Side-chain requirements for a minibinder against the nickel-binding domain of NikR

A β-sheet face poses a double chemical problem for a binder: its nonpolar side chains must be covered, while the backbone groups along its edge need hydrogen-bond partners once water is displaced. The site considered here is such a surface, bordered by charged residues, on the C-terminal nickel-binding domain of a Bacillota NikR transcription factor. The structures and binding outcomes that follow all come from computation, and none has been measured.

The target sequence is MEKEKRKENRIAVIGIVINNREECSKRVNDILSDYGDMIVGRMGVPYKEKGISVISIIVDGSNDEIGALTGKLGNINGVKAKVALTN

The starting binder, of 92 residues, is SIIFKKAVELQAKIVELTGAEEVDFQLNVKEEKIDKVFELAKELLKEEEPIILKKNDTSISIVFKGEKAIKGLKKIADIMEESRDDLSFYSN

Modelled complex:
């Protein structure tokens, strides 16, 4: 059970580009809070000159969980999210 | 494992591309291990002189000046590798 659970989990990096509209940021933060248990680390970089923010999160989860998080983020108008790296 | 180093290398490239003057990072740590990991972070990040280095019950918050951020992120990868079993989601 534990071995099989760990065998399914992997480390991934999700890159998130957010249009600096207040609505987009709030919805991103709500989703990240919902998935907080799988987030190991989060880096935030404002890019005010371009009107965007960049968030990079390091997550530990199954392919299904990582895909669900990435998909939910990418469904937001003004947000792009992609799995940028996985082990 | 090298995955944390690769993750941080990608994050460092984002810092370079954006030219960010400040970079914030949050590391999630098991509550019972937070003091142990925080002491390691203070030791390993001494030379990078983070603007903010503080903890709460479950996380360590770090802010770097842009010129120190790439080296600081590399040190964060070292912290994560040394503290792998203490990070919050592996045991919970």
């Amino acid at each position: 059970m534990e071995k099989e659970k760990r065998k399914e989990n992997r480390i991934a990096v999700i890159g998130i580009v957010i249009n600096n509209r207040e609505e987009c940021s709030k919805r991103v933060n709500d989703i990240l809070s919902d998935y907080g248990d799988m987030i190991v680390g989060r880096m935030g970089v404002p890019y005010k000159e371009k009107g965007i923010s960049v968030i990079s999160i390091i997550v530990d989860g199954s392919n299904d969980e990582i895909g669900a998080l990435t998909g939910k983020l990418g469904n937001i108008n003004g947000v792009k999210a992609k799995v940028a790296l996985t082990n | 494992s090298i995955i944390f180093k690769k993750a941080v290398e990608l994050q460092a490239k984002i810092v370079e591309l954006t030219g960010a003057e400040e970079v914030d990072f949050q590391l999630n740590v098991k509550e019972e291990k937070i003091d142990k990991v925080f002491e390691l972070a203070k030791e390993l990040l001494k030379e990078e002189e983070p603007i903010i280095l503080k903890k709460n019950d479950t996380s360590i918050s770090i802010v770097f000046k842009g010129e120190k951020a790439i080296k600081g992120l590399k040190k964060i990868a070292d912290i994560m590798e040394e503290s792998r079993d203490d990070l919050s989601f592996y045991s919970n």

The binder lays its first helix across the target's sheet, from Ile11 to Tyr47. Its first strand pairs with the backbone of target Val40, Arg42 and Gly44, and its C-terminal loop lies near target Asp60. All mutations are in the binder, and each trial is made from, and compared with, the running best.

The first trial combines p.Ile3Val in the first helix with p.Phe25Trp in the pairing strand, and predicted affinity rises. Val3 keeps the contact with target Ile11 and trades target Asn87 for Thr86. Trp25 covers target Gly41, Arg42 and Met43, as phenylalanine does, and also reaches Ile58. Glycine leaves room for a broad ring, which may help, although neither mutation can be credited separately. Both enter the running best.

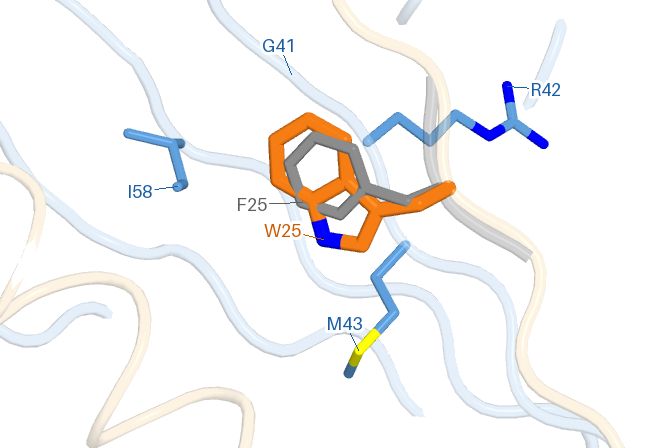
Close-up of p.Phe25Trp beside target Gly41, Arg42, Met43 and Ile58, with the old side chain gray, the new one orange and target residues blue. These views use one predicted model apiece and draw its polar contacts as dashes; the text counts only contacts that most of the models share.

With p.Thr18Leu, p.Gln26Glu and p.Ser88Asn, predicted affinity falls. Leu18, late in the first helix, stays on target Val45 but exchanges Tyr47 for Val54. Glu26 preserves the backbone pairing with target Arg42, and loop residue 88 remains peripheral. Binder Ser91 loses its backbone hydrogen bond to target Asp60, a possible cost, and the set is discarded.

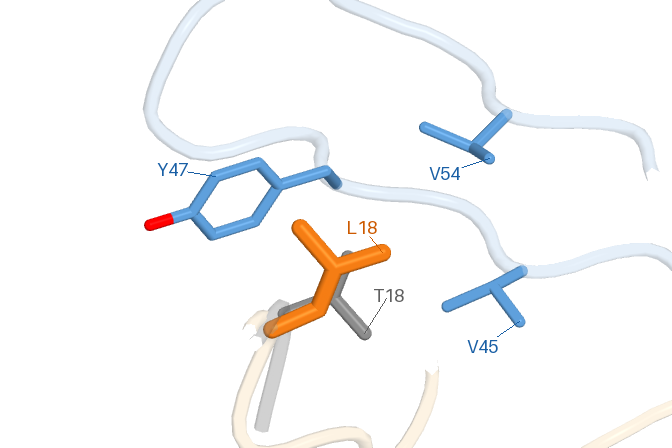
The p.Thr18Leu mutation with target Val45, Tyr47 and Val54.

Trial 3 introduces p.Lys6Leu, p.Trp25Tyr and p.Asn28Ala; predicted affinity falls. Helix residue Leu6 only grazes target Thr86, and Tyr25 here contacts only target Met43. Ala28 keeps its backbone pairing with target Val40 but lacks the amide that bonds to the target's Ile39 backbone. Binder Ser91 also lets go of target Asp60, so several losses could be responsible.

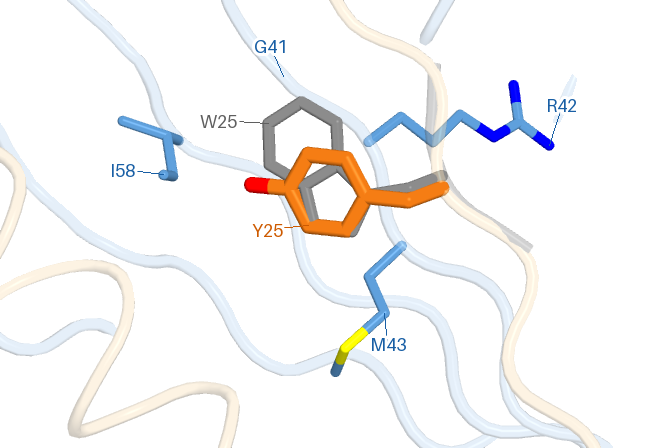
The p.Trp25Tyr mutation with target Gly41, Arg42, Met43 and Ile58.

The pair p.Val3Ile and p.Asp24Ala makes predicted affinity fall sharply. Ile3 meets the same target residues as valine, Ile11 and Thr86, and strand residue Ala24 still pairs with target Gly44. Binder Ser91 again loses its hydrogen bonding to target Asp60, but the local contacts do not explain so large an effect.

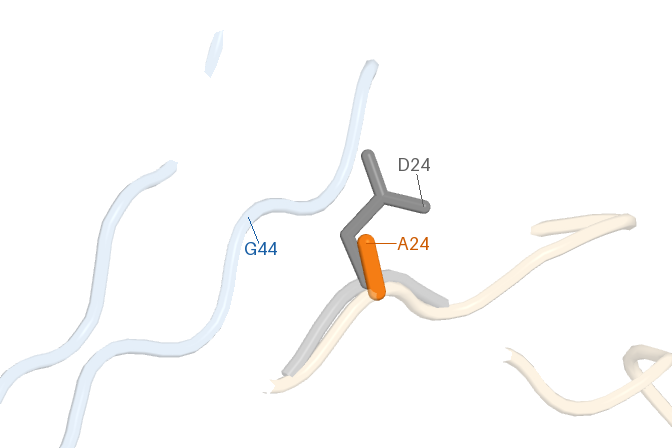
The p.Asp24Ala mutation with target Gly44.

Under p.Val3Asn, p.Leu10Met and p.Trp25Gln, predicted affinity falls steeply. Met10, midway along the helix, adds target Ala84 and Thr86 to its contact with Val13. However, Asn3 sets a polar amide against target Ile11, Gln25 retains only target Met43, and the bonds from binder Ser91 to target Asp60 disappear. Poorer nonpolar coverage plausibly outweighs methionine's extra reach.

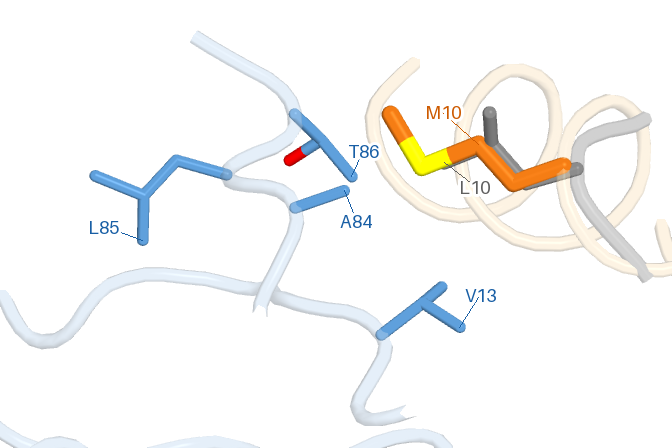
The p.Leu10Met mutation with target Val13, Ala84, Leu85 and Thr86.

Trial 6 makes p.Leu27Thr in the strand and p.Tyr90Trp in the terminal loop, and predicted affinity falls a long way. Thr27, replacing a marginal contact, hydrogen-bonds to the backbone of target Val40. Residue 90 leaves target Arg6, Asp37 and Met38 to pack against Gly36, Ile39 and Arg42, forming backbone bonds with Gly36 and Ile39. Meanwhile binder Asn28 loses its bonds to target Ile39 and Val40, suggesting that the new interactions displace part of the strand pairing.

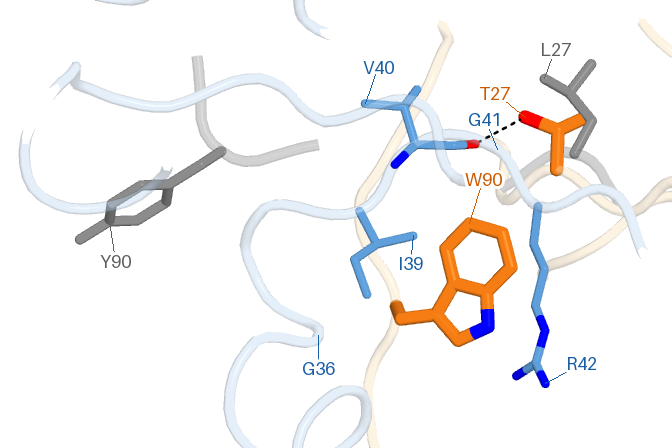
The p.Tyr90Trp and p.Leu27Thr mutations with target Gly36 and Ile39 to Arg42, the old binder superposed on the new pose.

When p.Asp24Glu accompanies p.Tyr90Glu, predicted affinity falls. Glu24 maintains the pairing with target Gly44. Glu90 shifts to target Gly36 and Ile39, much as tryptophan does, and forms a salt bridge with Arg42, while binder Ser91 detaches from target Asp60. The new charge pair may come at the expense of the loop's previous anchorage. The design from trial 1 remains the running best.

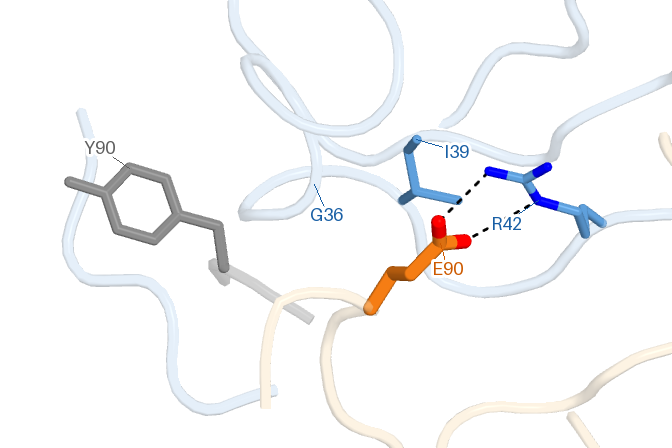
The p.Tyr90Glu mutation with target Gly36, Ile39 and Arg42, the old binder superposed on the new pose.

Trial 8 combines p.Leu10Lys, p.Thr18Leu and p.Tyr90Lys, and predicted affinity rises. Lys10 keeps target Val13 and adds Ala84 and Thr86, as its long aliphatic stem allows. Leu18 gains target Val54, this time without giving up Val45 or Tyr47. Lys90 stays on target Met38, bonds backbone to backbone with Asp37 and forms a salt bridge with Glu65. A cation seems suited to this acidic corner, although the individual contributions are unresolved. All three mutations are carried forward.

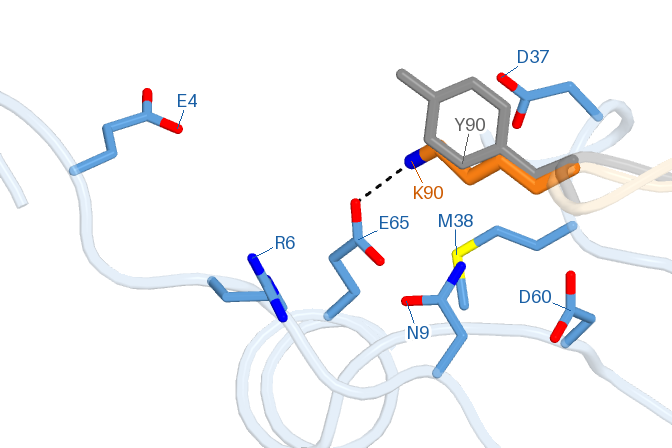
The p.Tyr90Lys mutation with target residues including Asp37, Met38, Asp60 and Glu65.

Tested alone, p.Ser88Asn leaves predicted affinity essentially unchanged. Either small polar side chain only brushes target Ile39 and Val40, so the exchange probably has little to act on. Serine is retained.

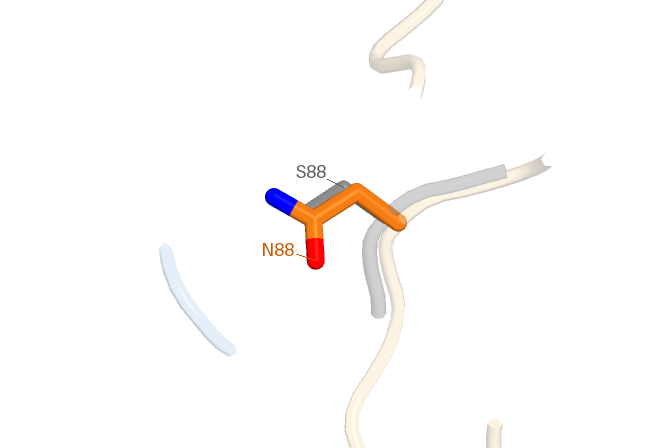
The p.Ser88Asn mutation, with no target residue near enough to be drawn.

After p.Gln11Phe, p.Val23Met and p.Phe89Leu, predicted affinity falls markedly. Gln11, in the middle of the helix, packs against target Met43, Ser56 and Ile58 while hydrogen-bonding to the side chain and backbone of Ser56. Phenylalanine adds target Val13 and Ile57 but cannot make those bonds, and may bury unsatisfied polar groups. Strand residue Met23 also loses target Val45, and loop residue Leu89 loses target Asp60.

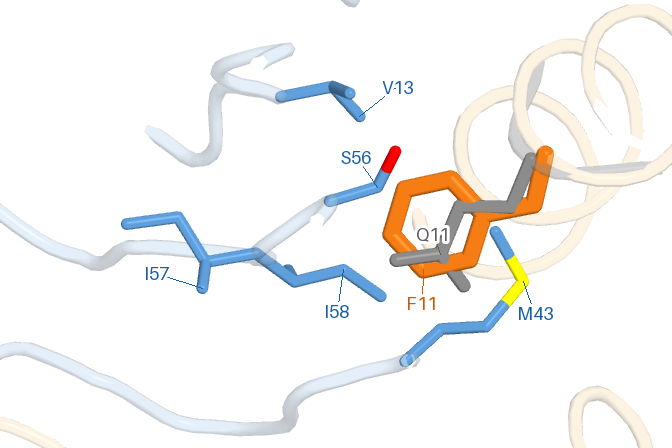
The p.Gln11Phe mutation with target Val13, Met43, Ser56, Ile57 and Ile58.

Trial 11 pairs p.Gln11Tyr with p.Trp25Thr, and the fall in predicted affinity is large. Tyr11 bonds to the target backbone at Met43, Gly44, Val45 and Val54 instead of Ser56. Thr25 touches only target Met43, and binder Phe4 and Lys10 lose packing against the sheet. A bulky ring under the helix, the missing ring on the strand, or both may unsettle the fit.

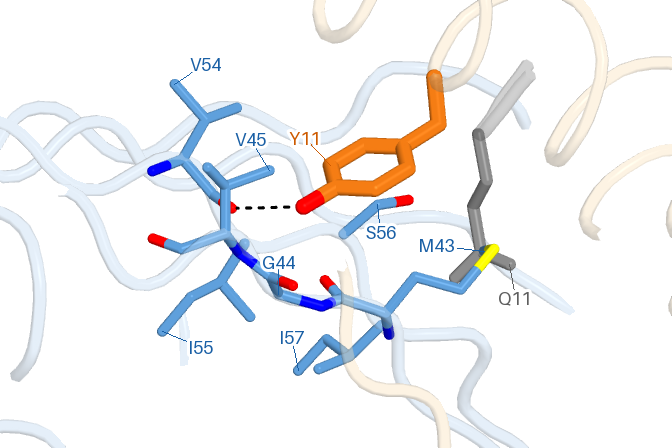
The p.Gln11Tyr mutation with target Met43 to Val45 and Val54 to Ile57.

For p.Leu18Met, p.Asp24Asn and p.Gln26His together, predicted affinity holds about level. Met18 covers the same target Val45, Tyr47 and Val54 as leucine and adds a backbone hydrogen bond involving Tyr47. Asn24 and His26 preserve the pairing with target Gly44 and Arg42, with Asn24 adding a bond to the Gly44 backbone. The substitutions appear tolerated, but are not adopted.

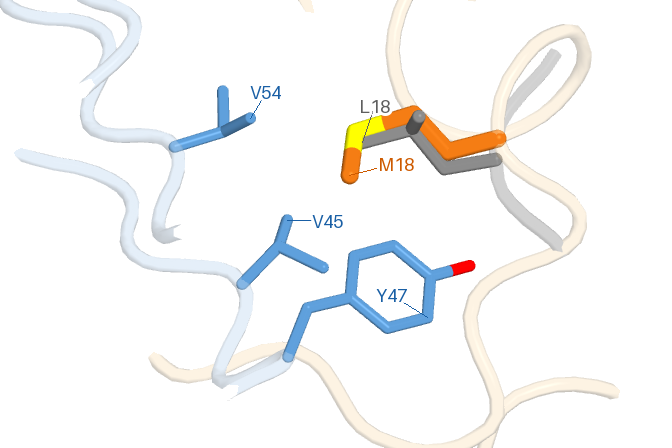
The p.Leu18Met mutation with target Val45, Tyr47 and Val54.

Trial 13 applies p.Trp25Tyr by itself, and predicted affinity rises. Tyrosine gives up target Ile58 but, unlike in trial 3, covers Gly41 and Arg42 as well as Met43. Binder Lys90 gains packing on target Asp37 and a backbone hydrogen bond with Asp60. Reaching Ile58 from here thus appears dispensable, and the smaller ring may let the loop settle more closely. The earlier result with tyrosine probably reflects its companion mutations or its different background. Tyr25 joins the running best.

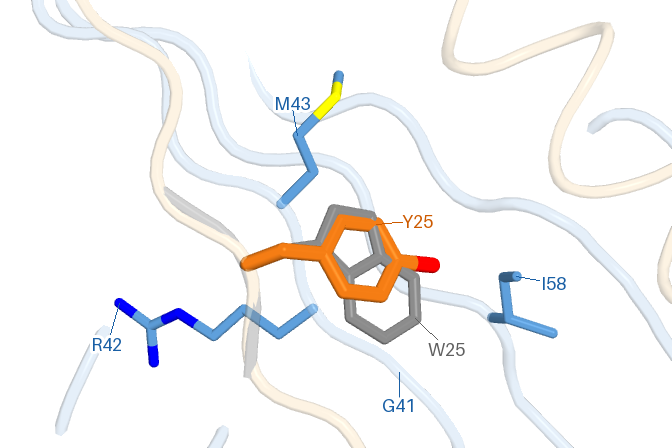
The p.Trp25Tyr mutation beside target Gly41, Arg42, Met43 and Ile58.

With p.Gln11Glu, p.Leu87Arg and p.Ser88Asp, predicted affinity falls. Glu11 keeps glutamine's packing and its bond to the side chain of target Ser56, but loses the backbone bond, consistent with a carboxylate's inability to donate. In the loop, Arg87 abandons target Val40, Asp88 makes no lasting contact, and binder Phe89 comes away from target Val40 and Asp60. A new salt bridge from binder Arg84 to target Asp60 apparently does not compensate.

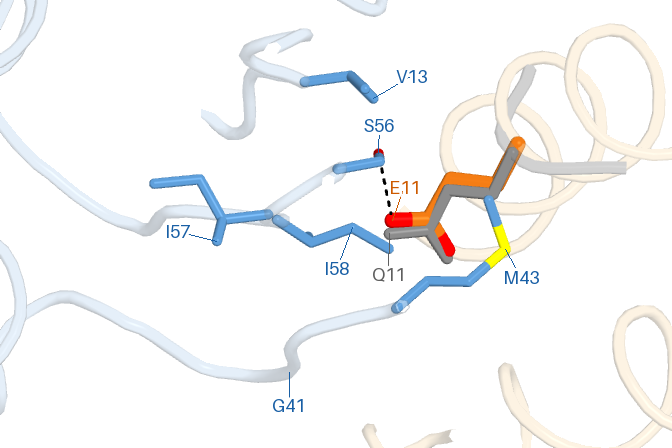
The p.Gln11Glu mutation with target residues including Met43, Ser56 and Ile58.

The single mutation p.Ala7Glu causes predicted affinity to fall. Alanine, on the underside of the helix, touches target Ile58, and glutamate extends to Ile11 and Val13 as well. These are all hydrocarbon side chains, so the likely costs are crowding and the desolvation of a charge that has no partner.

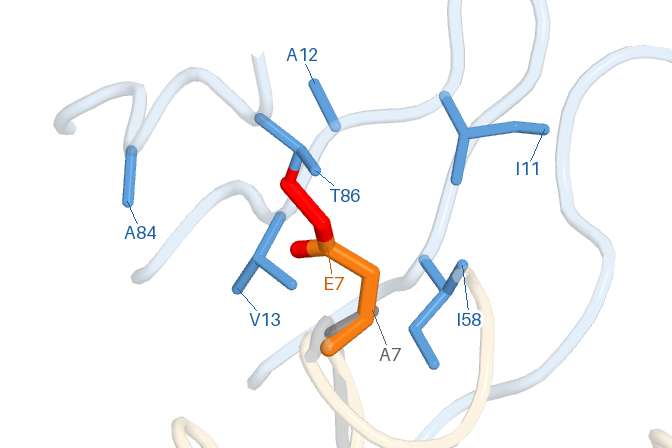
The p.Ala7Glu mutation with target residues including Ile11, Val13 and Ile58.

Trial 16 brings in p.Lys6Arg, p.Tyr25Arg and p.Leu27Phe; predicted affinity falls substantially. Arg6 packs more closely on target Thr86, and Phe27 remains marginal. Arg25 bonds to the backbone of target Arg42 but packs only against Met43, and binder Met80 and Leu87 lose their hold on target Val40. Replacing a flat ring with a flexible cation may loosen this nonpolar cluster.

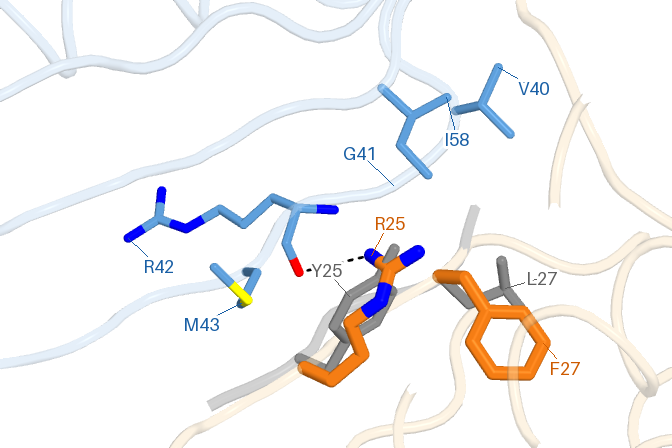
The p.Tyr25Arg and p.Leu27Phe mutations with target Val40 to Met43 and Ile58.

On introducing p.Asn28Phe and p.Ser91Glu, predicted affinity falls. Phe28 packs on target Ile39 and Val40 and keeps the strand pairing, but forfeits the side-chain bond to the Ile39 backbone. Serine at 91 touches target Asn9 and hydrogen-bonds to Asp60, whereas glutamate holds no stable contact, perhaps because that aspartate repels it.

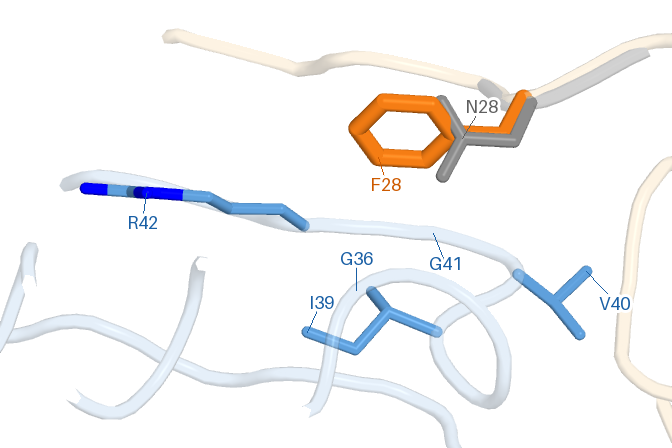
The p.Asn28Phe mutation with target Gly36 and Ile39 to Arg42.

The combination of p.Ala7Val, p.Ala20Met and p.Ser91Phe sends predicted affinity into a steep fall. Val7 adds target Val13 and Thr86, and Met20, in the loop after the helix, closes on target Val45. Yet binder Phe4 loses target Val40 and Ile58, and binder Leu18 loses target Tyr47, as though added bulk were propping up the helix. Phe91, lacking a hydroxyl, only skims target Asp60.

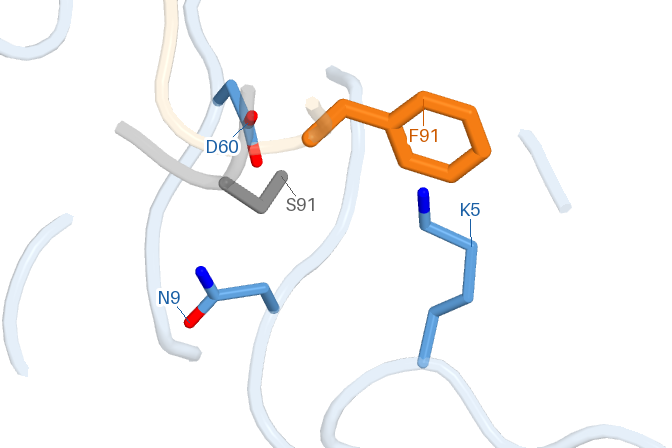
The p.Ser91Phe mutation with target Lys5, Asn9 and Asp60.

Trial 19 tests p.Val8Ile and p.Glu22Ser, and predicted affinity shows no clear change. Ile8 turns a glancing helix contact with target Ile58 into packing, while Ser22, at the start of the strand, stays at the fringe near target Pro46. Binder Lys90 loses its packing on target Asp37. These small shifts may cancel or matter little, and neither mutation is kept.

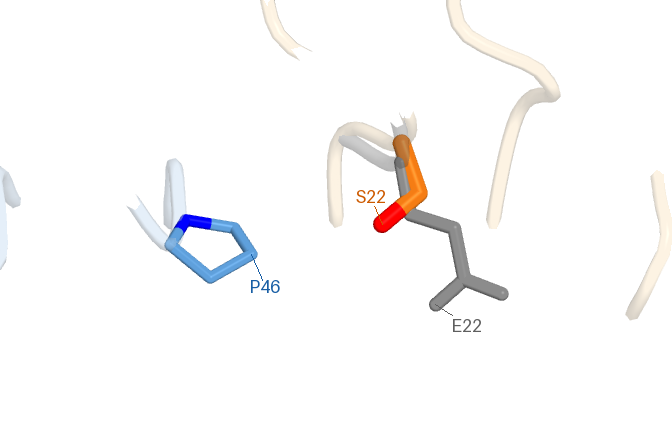
The p.Glu22Ser mutation with target Pro46.

The best design overall is therefore that of trial 13, which differs from the start by p.Ile3Val, p.Leu10Lys, p.Thr18Leu, p.Phe25Tyr and p.Tyr90Lys. Its predicted affinity is far higher than the starting design's, and its interface is modelled with confidence, although binder Glu21 lies close to the like-charged target Glu49.

Its sequence is SIVFKKAVEKQAKIVELLGAEEVDYQLNVKEEKIDKVFELAKELLKEEEPIILKKNDTSISIVFKGEKAIKGLKKIADIMEESRDDLSFKSN

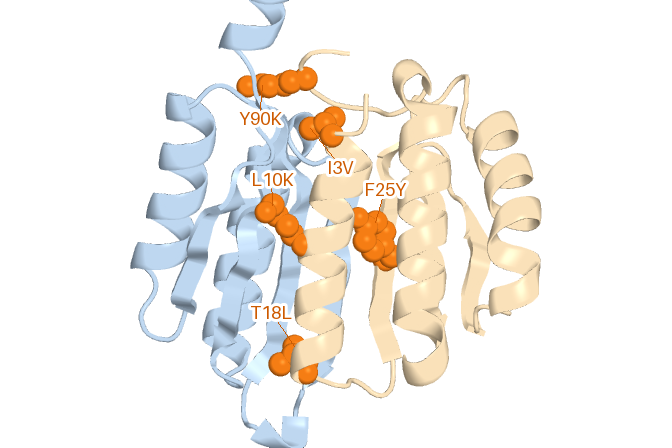
The final complex, with the target pale blue, the binder pale orange and side chains that differ from the start shown as orange spheres.

The predictions favor a helix that fits closely over the target's nonpolar sheet. On the binder, that means Val3 and Phe4 over target Ile11, a small Ala7 over Ile58, a long stem at 10 across Val13 and Ala84, and leucine or methionine at 18 against Val45, Tyr47 and Val54. Binder Gln11 supplies a neutral amide for target Ser56. The strand should preserve its backbone pairing through binder residues 24, 26 and 28, with an aromatic ring at 25, preferably tyrosine, over target Gly41 to Met43, and asparagine at 28 for the target's Ile39 backbone. Binder Met80, Leu87 and Phe89 cover target Val40, while Lys90 and Ser91 meet target Glu65 and Asp60 with a positive charge and a hydroxyl.

The predictions disfavor a buried carboxylate at binder position 7. Less certainly, because these mutations occur only in combinations, they also disfavor rings or an acid at 11, nonaromatic residues at 25, and charge at 87. Every trial that breaks hydrogen bonding between binder Ser91 and target Asp60 lowers predicted affinity, and added contacts tend not to pay when they displace that anchor or the strand pairing.